Substitutions in a nanobody against a CSN8/PSMD8/EIF3K domain protein

The target was a CSN8/PSMD8/EIF3K domain-containing protein from Phaffomycetaceae, possibly a single domain of it: MSTNTLVDRPSQRPDVIDEILTSLKRYDVSVIKDLEDYLFDQYENDYSDLNSNLALLKLYELSDETSVERQDSTLKILIKGLIQFTNSDFTLYLHLLPPYIFTTTNEYTTKIQGLVSLYELLISNKFDQFLAKNKELSLVDDHSVKLIEQTFLSNKNSKFIMSEAVSEEVSVTRLSKVVGQLLQN

The starting nanobody, numbered sequentially along the chain, was: QVQLQESGGGLVQAGGSLRLSCAAAGRTFFLYAIGWFRQAPGKEREFVGTMSWLGSTTYYADSVKGRFIISRDNAKNTVYLQMNSLKPEDTAVYYCAAEGRGPRSRGRKIYWGQGTQVTVSS

This is the structural model for those sequences.
């Protein structure tokens, strides 16, 4: 066994947040404010904490409450998923959103749909179209766009080296299985 | 570093209108809750209104509700305060404010612009 499972904790995670995430406190709605504050820190310091962001989205789901803070945090978590669009982060976040997101049309759900359309462009290797679409939508800030570009360039180089051995069907199948498992549980 | 720049203040007759602007760096505009406060001579600074980063919700003080409208332009990183039906009691220095949060912030911290004077004559 390697230490790779320990790399999932970003070094920037404060001990107080780690205590929340590794204990029963992560299921307590009273920690929502702490995890929202931590999301701000992730943005200030340019890192992402998948486990914390999933915990926050799960707490929002359990509370069944709509607030400005929930909407702003959810959109910002989805943008963190765009920055890491080569991983499963975005689709895992999307799975935890309430069903009305996909059946209701309002300003908030329209912004979520816009982020989904941007994600689809990124995973389809259409970075120029992503830039043009985001200029139209103004959903992703310039700094996050720069980080997305870094991910895109790293992924393009990796795919160039590895793409001859890996089929697109296998990758889509794995993503569908992960989403299906989250939806059924 | 948070930097905010207000503009648009001036002298206006009662019943008139003014539009204030608050420009911020794009990262501040994205991360911080941006809103408006005002301070009349000899009084404490008071809340006027705020808008969420993505424009999904606005909140106003009772004294300005229905007369003042907050809007934003994400492409220009600017929040606006449209002030209609102005009254002499609206005379104040108006401040744009950005509110940060996070474990490292030691609670809420508010960053202020330099302010812009609005004078409403009777």
């Amino acid at each position: 066994m390697s230490t790779n499972t320990l790399v999932d904790r970003p070094s920037q995670r404060p001990d107080v947040i780690d205590e929340i995430l590794t204990s029963l406190k992560r299921y307590d709605v009273s920690v929502i404010k702490d995890l929202e504050d931590y999301l701000f820190d992730q943005y200030e310091n340019d890192y992402s904490d998948l486990n914390s962001n999933l915990a926050l989205l799960k707490l929002y789901e359990l509370s069944d409450e709509t607030s400005v803070e929930r909407q702003d945090s959810t959109l910002k978590i989805l943008i963190k998923g765009l920055i890491q669009f080569t991983n499963s982060d975005f689709t895992l976040y999307l799975h935890l959103l309430p069903p009305y997101i996909f059946t209701t049309t309002n300003e908030y759900t329209t912004k979520i749909q816009g982020l989904v359309s941007l994600y689809e462009l990124l995973i389809s290797n259409k970075f120029d179209q992503f830039l043009a679409k985001n200029k139209e939508l103004s959903l992703v800030d310039d700094h996050s766009v720069k980080l997305i570009e870094q991910t895109f360039l790293s992924n393009k180089n990796s795919k160039f080296i590895m793409s001859e051995a890996v089929s697109e069907e296998v990758s889509v199948t794995r993503l569908s299985k992960v989403v299906g498992q989250l939806l059924q549980n | 570093q948070v930097q905010l720049q207000e503009s648009g203040g001036g002298l206006v007759q009662a019943g008139g209108s003014l539009r204030l602007s608050c420009a911020a760096a794009g990262r501040t505009f994205f991360l911080y809750a941006i809103g408006w406060f005002r301070q009349a001579p000899g009084k404490e600074r008071e809340f006027v209104g705020t808008m969420s980063w993505l424009g999904s919700t606005t909140y106003y003080a009772d004294s300005v509700k229905g007369r003042f409208i907050i809007s934003r332009d994400n492409a220009k990183n600017t929040v606006y305060l449209q002030m209609n039906s102005l009254k002499p009691e609206d005379t104040a220095v108006y401040y744009c404010a950005a509110e940060g949060r996070g474990p490292r912030s030691r609670g809420r911290k508010i960053y202020w612009g330099q302010g812009t004077q609005v004078t409403v004559s009777s």

The structures and effects on binding below are computed estimates, and none was measured.

Modelling Arg27→Lys, Phe30→Glu, Ser56→Asn and Gly102→Glu together suggested much poorer binding than the starting design. In the binder's CDR1, Arg27 had formed a salt bridge with target Asp46 and hydrogen bonds to the backbone of Tyr43 and Glu44, while Phe30 lay against target Tyr43, Lys76, Ile79 and Asp141. The other two positions had contributed little contact. The variant could not be placed reliably. New glutamates near an acidic surface may have hurt, but no single substitution could be blamed.

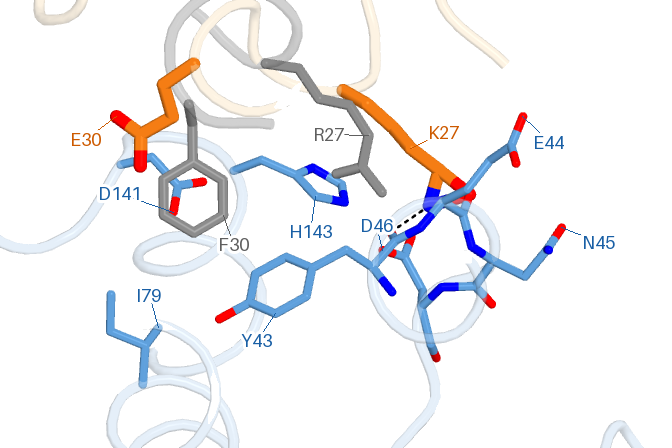
Arg27→Lys and Phe30→Glu near target Tyr43, Glu44, Asp46 and Asp141, with old side chains in gray, new ones in orange and target residues in blue. The close-ups each come from a single predicted structure, whose polar contacts are dashed; the text follows the consensus of the predictions, so the two can differ.

Introducing Tyr32→Val into CDR1 brought a steep decline in predicted binding. The tyrosine had rested on target Phe40 and hydrogen-bonded to Glu44, one helical turn away. Valine has neither the ring nor the hydroxyl, which may explain why no dependable pose emerged.

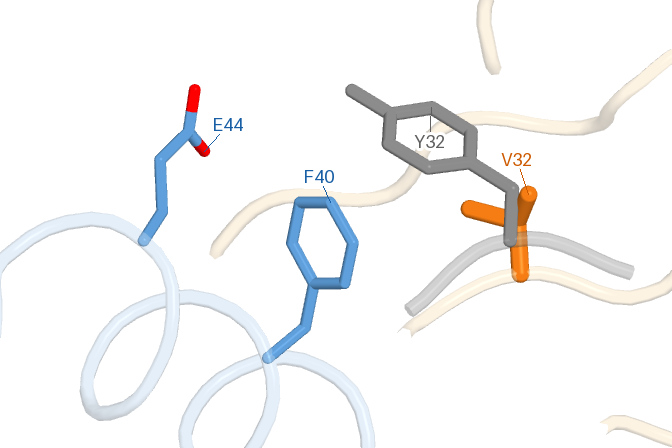
Tyr32→Val beside target Phe40 and Glu44.

Ile34→Val, when placed in the starting design, shifted predicted binding unfavorably and left the pose uncertain. This CDR1 residue had made no consistent contact with the target, so the interface did not explain the loss. It may have supported the loop from within.

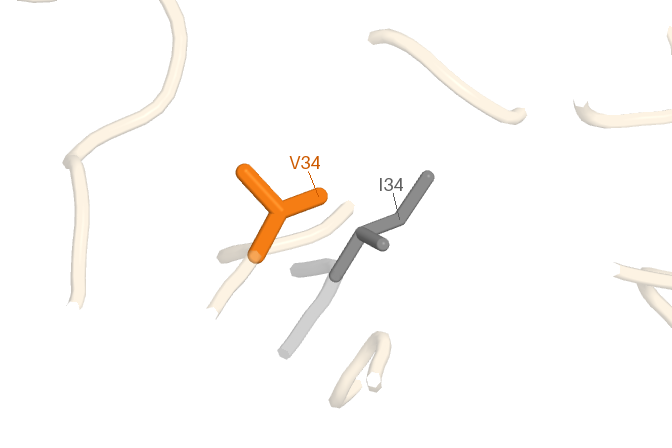
Ile34→Val, with no target residue near enough to draw.

Against the starting design, Tyr32→Lys was predicted to give a far poorer binder, with no convincing pose. Lysine could in principle have paired with target Glu44, but it offers no flat ring to lay on Phe40. Taken with the valine result, this suggested that the position depended on tyrosine's aromatic shape.

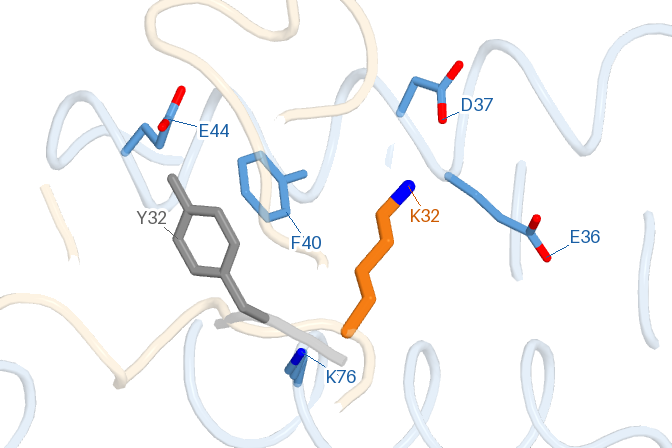
Tyr32→Lys, laid onto the earlier design's pose, near target Asp37, Phe40 and Glu44.

For the Phe30→Val variant, predicted binding deteriorated sharply, and the complex was unresolved. Valine is hydrophobic but short, and probably could not span the space that phenylalanine had filled among target Tyr43, Lys76, Ile79 and Asp141.

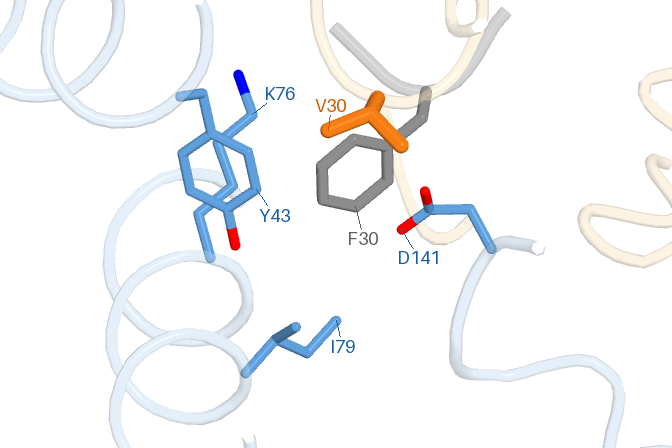
Phe30→Val among target Tyr43, Lys76, Ile79 and Asp141.

As a result of Phe30→Tyr, much of the predicted affinity was lost, again without a trustworthy pose. The only addition was a hydroxyl at the ring's tip, so the site around target Tyr43 and Ile79 seemed intolerant of extra length or polarity. The starting design remained the best so far.

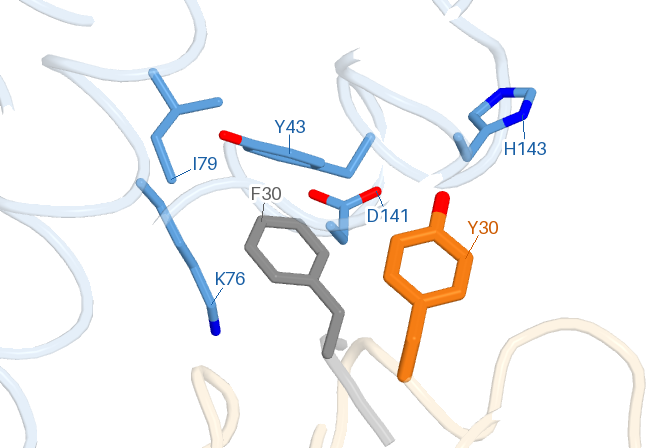
Phe30→Tyr near target Tyr43, Ile79, Asp141 and His143.

Modelling Ser52→Ile suggested better binding. This CDR2 serine had only grazed target Val68, whereas isoleucine packed against both Val68 and Asp72, and binder Ser56 gained a hydrogen bond to target Glu107. A larger nonpolar side chain plausibly covered the exposed valine more fully. The variant became the best design so far.

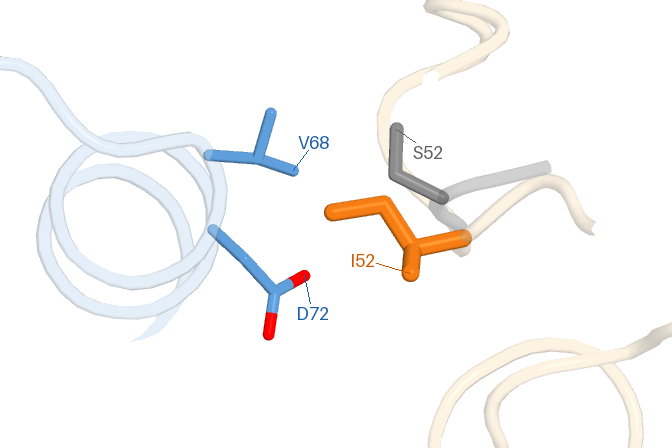
Ser52→Ile beside target Val68 and Asp72.

Introducing Leu31→Gln, Gly102→Arg, Pro103→Asn and Ser105→Asn produced a large drop in predicted binding and no reliable pose. Leu31 had lain against target Phe40, Tyr43 and Glu44, while the three CDR3 residues had brushed the surface around target Asp37. Replacing a glycine and a proline may have reshaped CDR3, though the individual effects could not be separated.

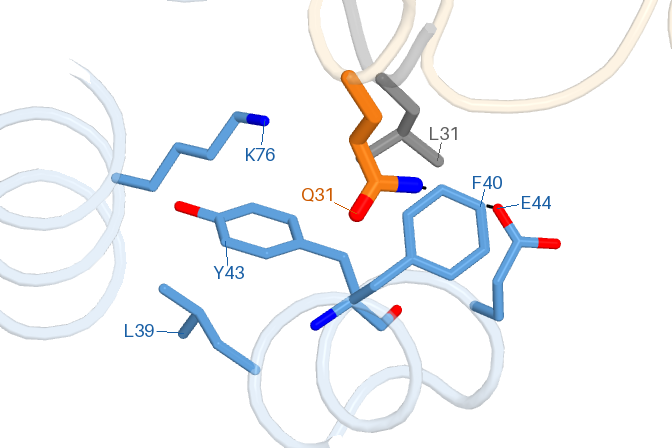
Leu31→Gln near target Phe40, Tyr43 and Glu44.

Phe29→Leu and Gly55→Val, when placed in the best design so far, shifted predicted binding favorably, and both were kept. Neither residue at CDR1 position 29 engaged the target steadily. In CDR2, Gly55 had just reached target Lys111, whereas valine packed on the helix at Gln71 and Asp72. Binder Leu54 added contact with target Lys76, Ser56 hydrogen-bonded to Lys111, and Arg27 exchanged a hydrogen bond to His143 for a salt bridge with Asp141. The added packing made Val55 the likelier contributor, although it was not tried alone.

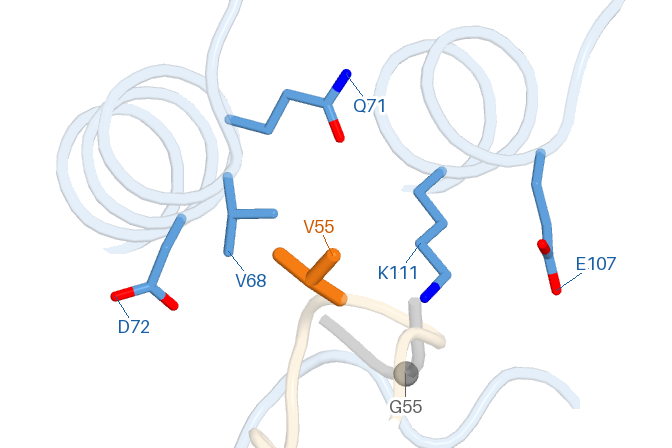
Gly55→Val near target Gln71, Asp72 and Lys111.

Against the best design so far, Leu31→Met with Pro103→Asn was predicted to give a poorer binder. Methionine kept leucine's contacts with target Phe40 and Tyr43 and added Glu44. Asparagine, however, retained only target Asp41, where proline had also met Asp37 and Tyr38. Despite small gains elsewhere, binder Arg27 lost its salt bridge to target Asp141, and Phe30 and Tyr32 lost their hydrogen bonds to Lys76 and Glu44, respectively. Either substitution might have unsettled these polar contacts.

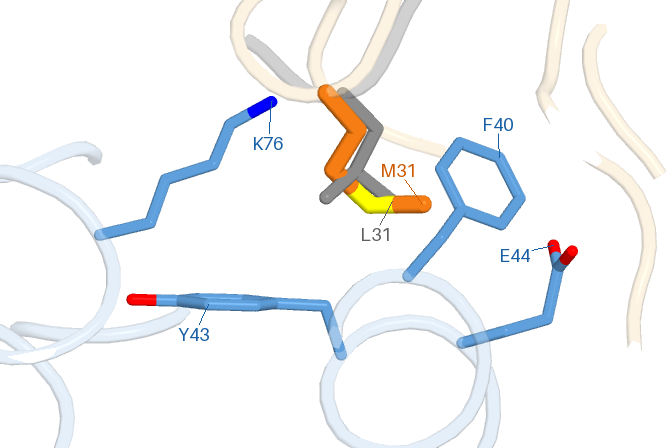
Leu31→Met beside target Phe40, Tyr43, Glu44 and Lys76.

For the variant with Phe30→Met and Ser56→Gly, predicted binding deteriorated. Methionine still reached target Tyr43 and Asp141 but no longer held Lys76 or Ile79, and glycine gave up serine's hydrogen bonds to target Glu107 and Lys111. Binder Thr28 and Ile52 picked up packing, while Arg27 lost its salt bridges to target Asp46 and Asp141. Flexible methionine may have anchored CDR1 less well, but its effect was not isolated.

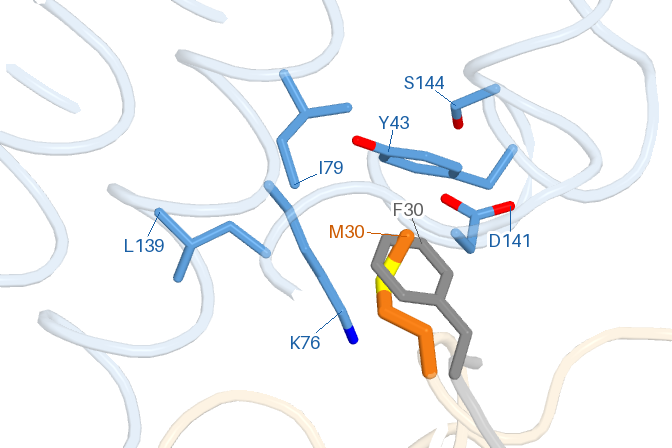
Phe30→Met near target Tyr43, Lys76, Ile79 and Asp141.

As a result of Phe30→Ser, Leu54→His, Arg101→Lys and Pro103→Asn, predicted affinity fell heavily, and no clear pose remained. All four original residues had contacted the target. Besides Phe30 and Pro103, Leu54 had packed on target Leu75, Lys76 and Ile79, and CDR3 Arg101 on target Phe40. Small or polar replacements probably suited these largely nonpolar patches poorly, though the responsibility could not be divided.

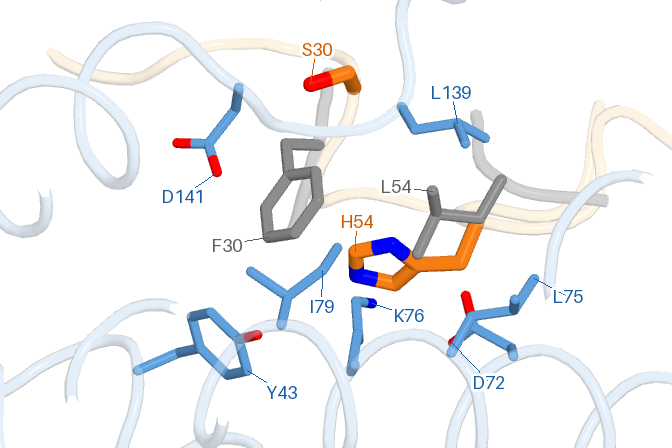
Leu54→His and Phe30→Ser, laid onto the earlier design's pose, near target Tyr43, Leu75, Lys76 and Ile79.

Modelling Gly100→Asp in CDR3 suggested much poorer binding. Aspartate pressed against target Phe40, which glycine had only skimmed, and framework Asn74 gained a hydrogen bond to the backbone of target Ser138. Binder Arg27, however, lost both salt bridges and its packing on target His143. A carboxylate against an aromatic ring, on an already acidic helix, was probably costly despite the closer contact.

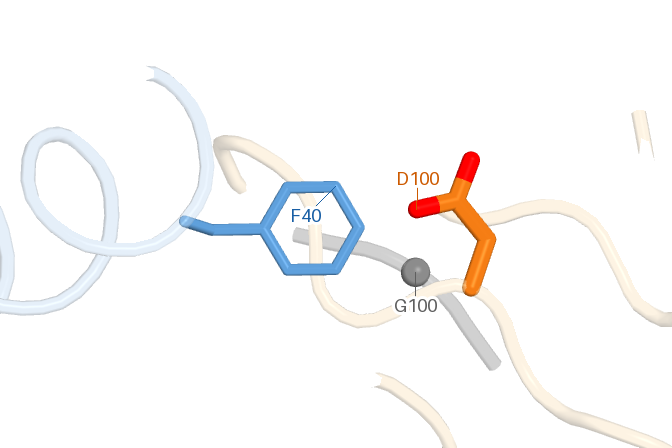
Gly100→Asp beside target Phe40.

Introducing Glu99→Gly brought an improvement in predicted binding, and the variant became the best design so far. Neither residue at this CDR3 position made steady contact. Further along the loop, binder Arg104 formed salt bridges with target Glu36 and Glu65 and packed on Lys33, while Pro103 left target Asp37 and Tyr38. Removing a negative charge, or freeing the backbone, may have let the loop bring its arginine to those glutamates.

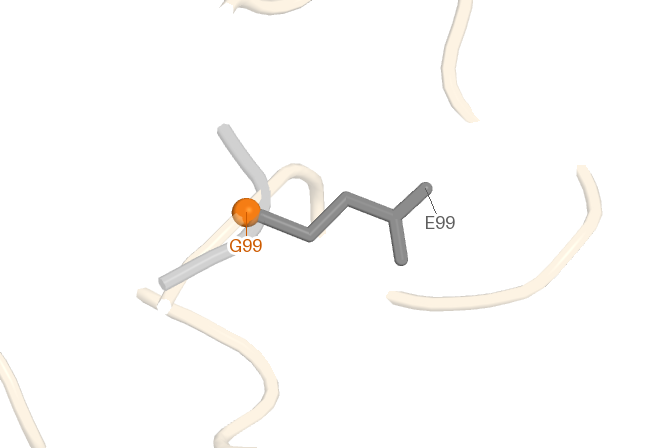
Glu99→Gly, with no target residue close enough to show.

Phe30→Ile, Leu31→Pro, Ser56→Gly and Gly107→Ala, when placed in the best design so far, shifted predicted binding favorably and were carried forward. Ile30 kept target Tyr43, Lys76 and Asp141 but lost Ile79 and the backbone hydrogen bond to Lys76. Pro31 gave up target Phe40 and Tyr43, Gly56 lost the hydrogen bond to target Lys111, and CDR3 position 107 stayed off the interface. Meanwhile, binder Leu29 reached target Glu44, and Tyr32 moved from target Phe40 to Glu69 and Asp72. Proline may have reshaped CDR1 so that a smaller residue fitted at position 30, but no substitution could be credited alone.

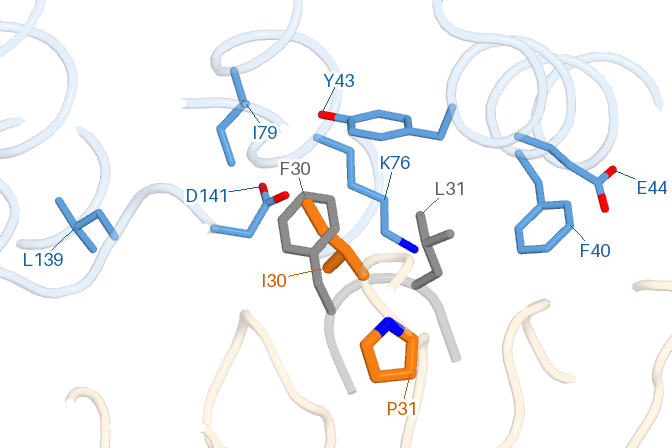
Phe30→Ile and Leu31→Pro near target Phe40, Tyr43, Lys76 and Asp141.

That variant was the best overall, with a confidently modelled interface and far better predicted binding than the start. It carried Phe29→Leu, Phe30→Ile, Leu31→Pro, Ser52→Ile, Gly55→Val, Ser56→Gly, Glu99→Gly and Gly107→Ala.

Its sequence was: QVQLQESGGGLVQAGGSLRLSCAAAGRTLIPYAIGWFRQAPGKEREFVGTMIWLVGTTYYADSVKGRFIISRDNAKNTVYLQMNSLKPEDTAVYYCAAGGRGPRSRARKIYWGQGTQVTVSS

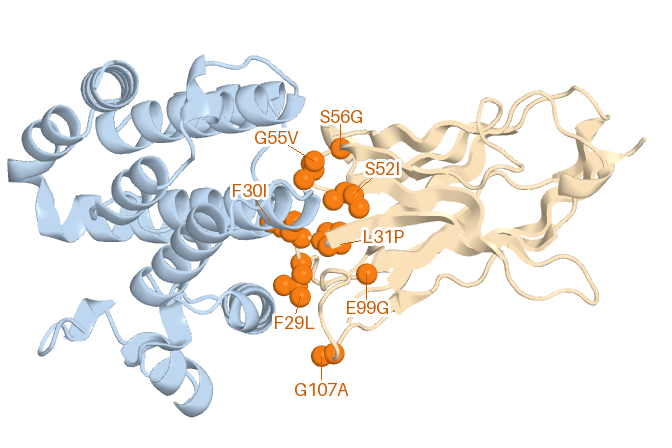
The whole final complex, with the target in pale blue, the binder in pale orange and side chains that differ from the start as orange spheres.

Overall, the predictions favored nonpolar packing on the target's helices, with arginines facing its acidic residues. In CDR1, that meant Leu29 on target Phe40 and Glu44, a hydrophobic residue at position 30 against target Tyr43 and Lys76, tyrosine at 32, and Arg27 beside target Glu44. Phenylalanine served at position 30, and isoleucine was tried only alongside Pro31. In CDR2, aliphatic Ile52, Leu54 and Val55 covered the target helix from Val68 to Lys76. In CDR3, Arg101 paired with target Asp37 and Asp41, and Arg104 with target Glu36 and Glu65, while glycine was preferred at 99 and 100.

The predictions argued against acidic residues at binder positions 99 and 100, valine or lysine at 32, valine or tyrosine at 30, and shortening Ile34. Variants with Asn103, or with glutamate, serine or methionine at 30, also fared worse, but those substitutions were seen only in combination.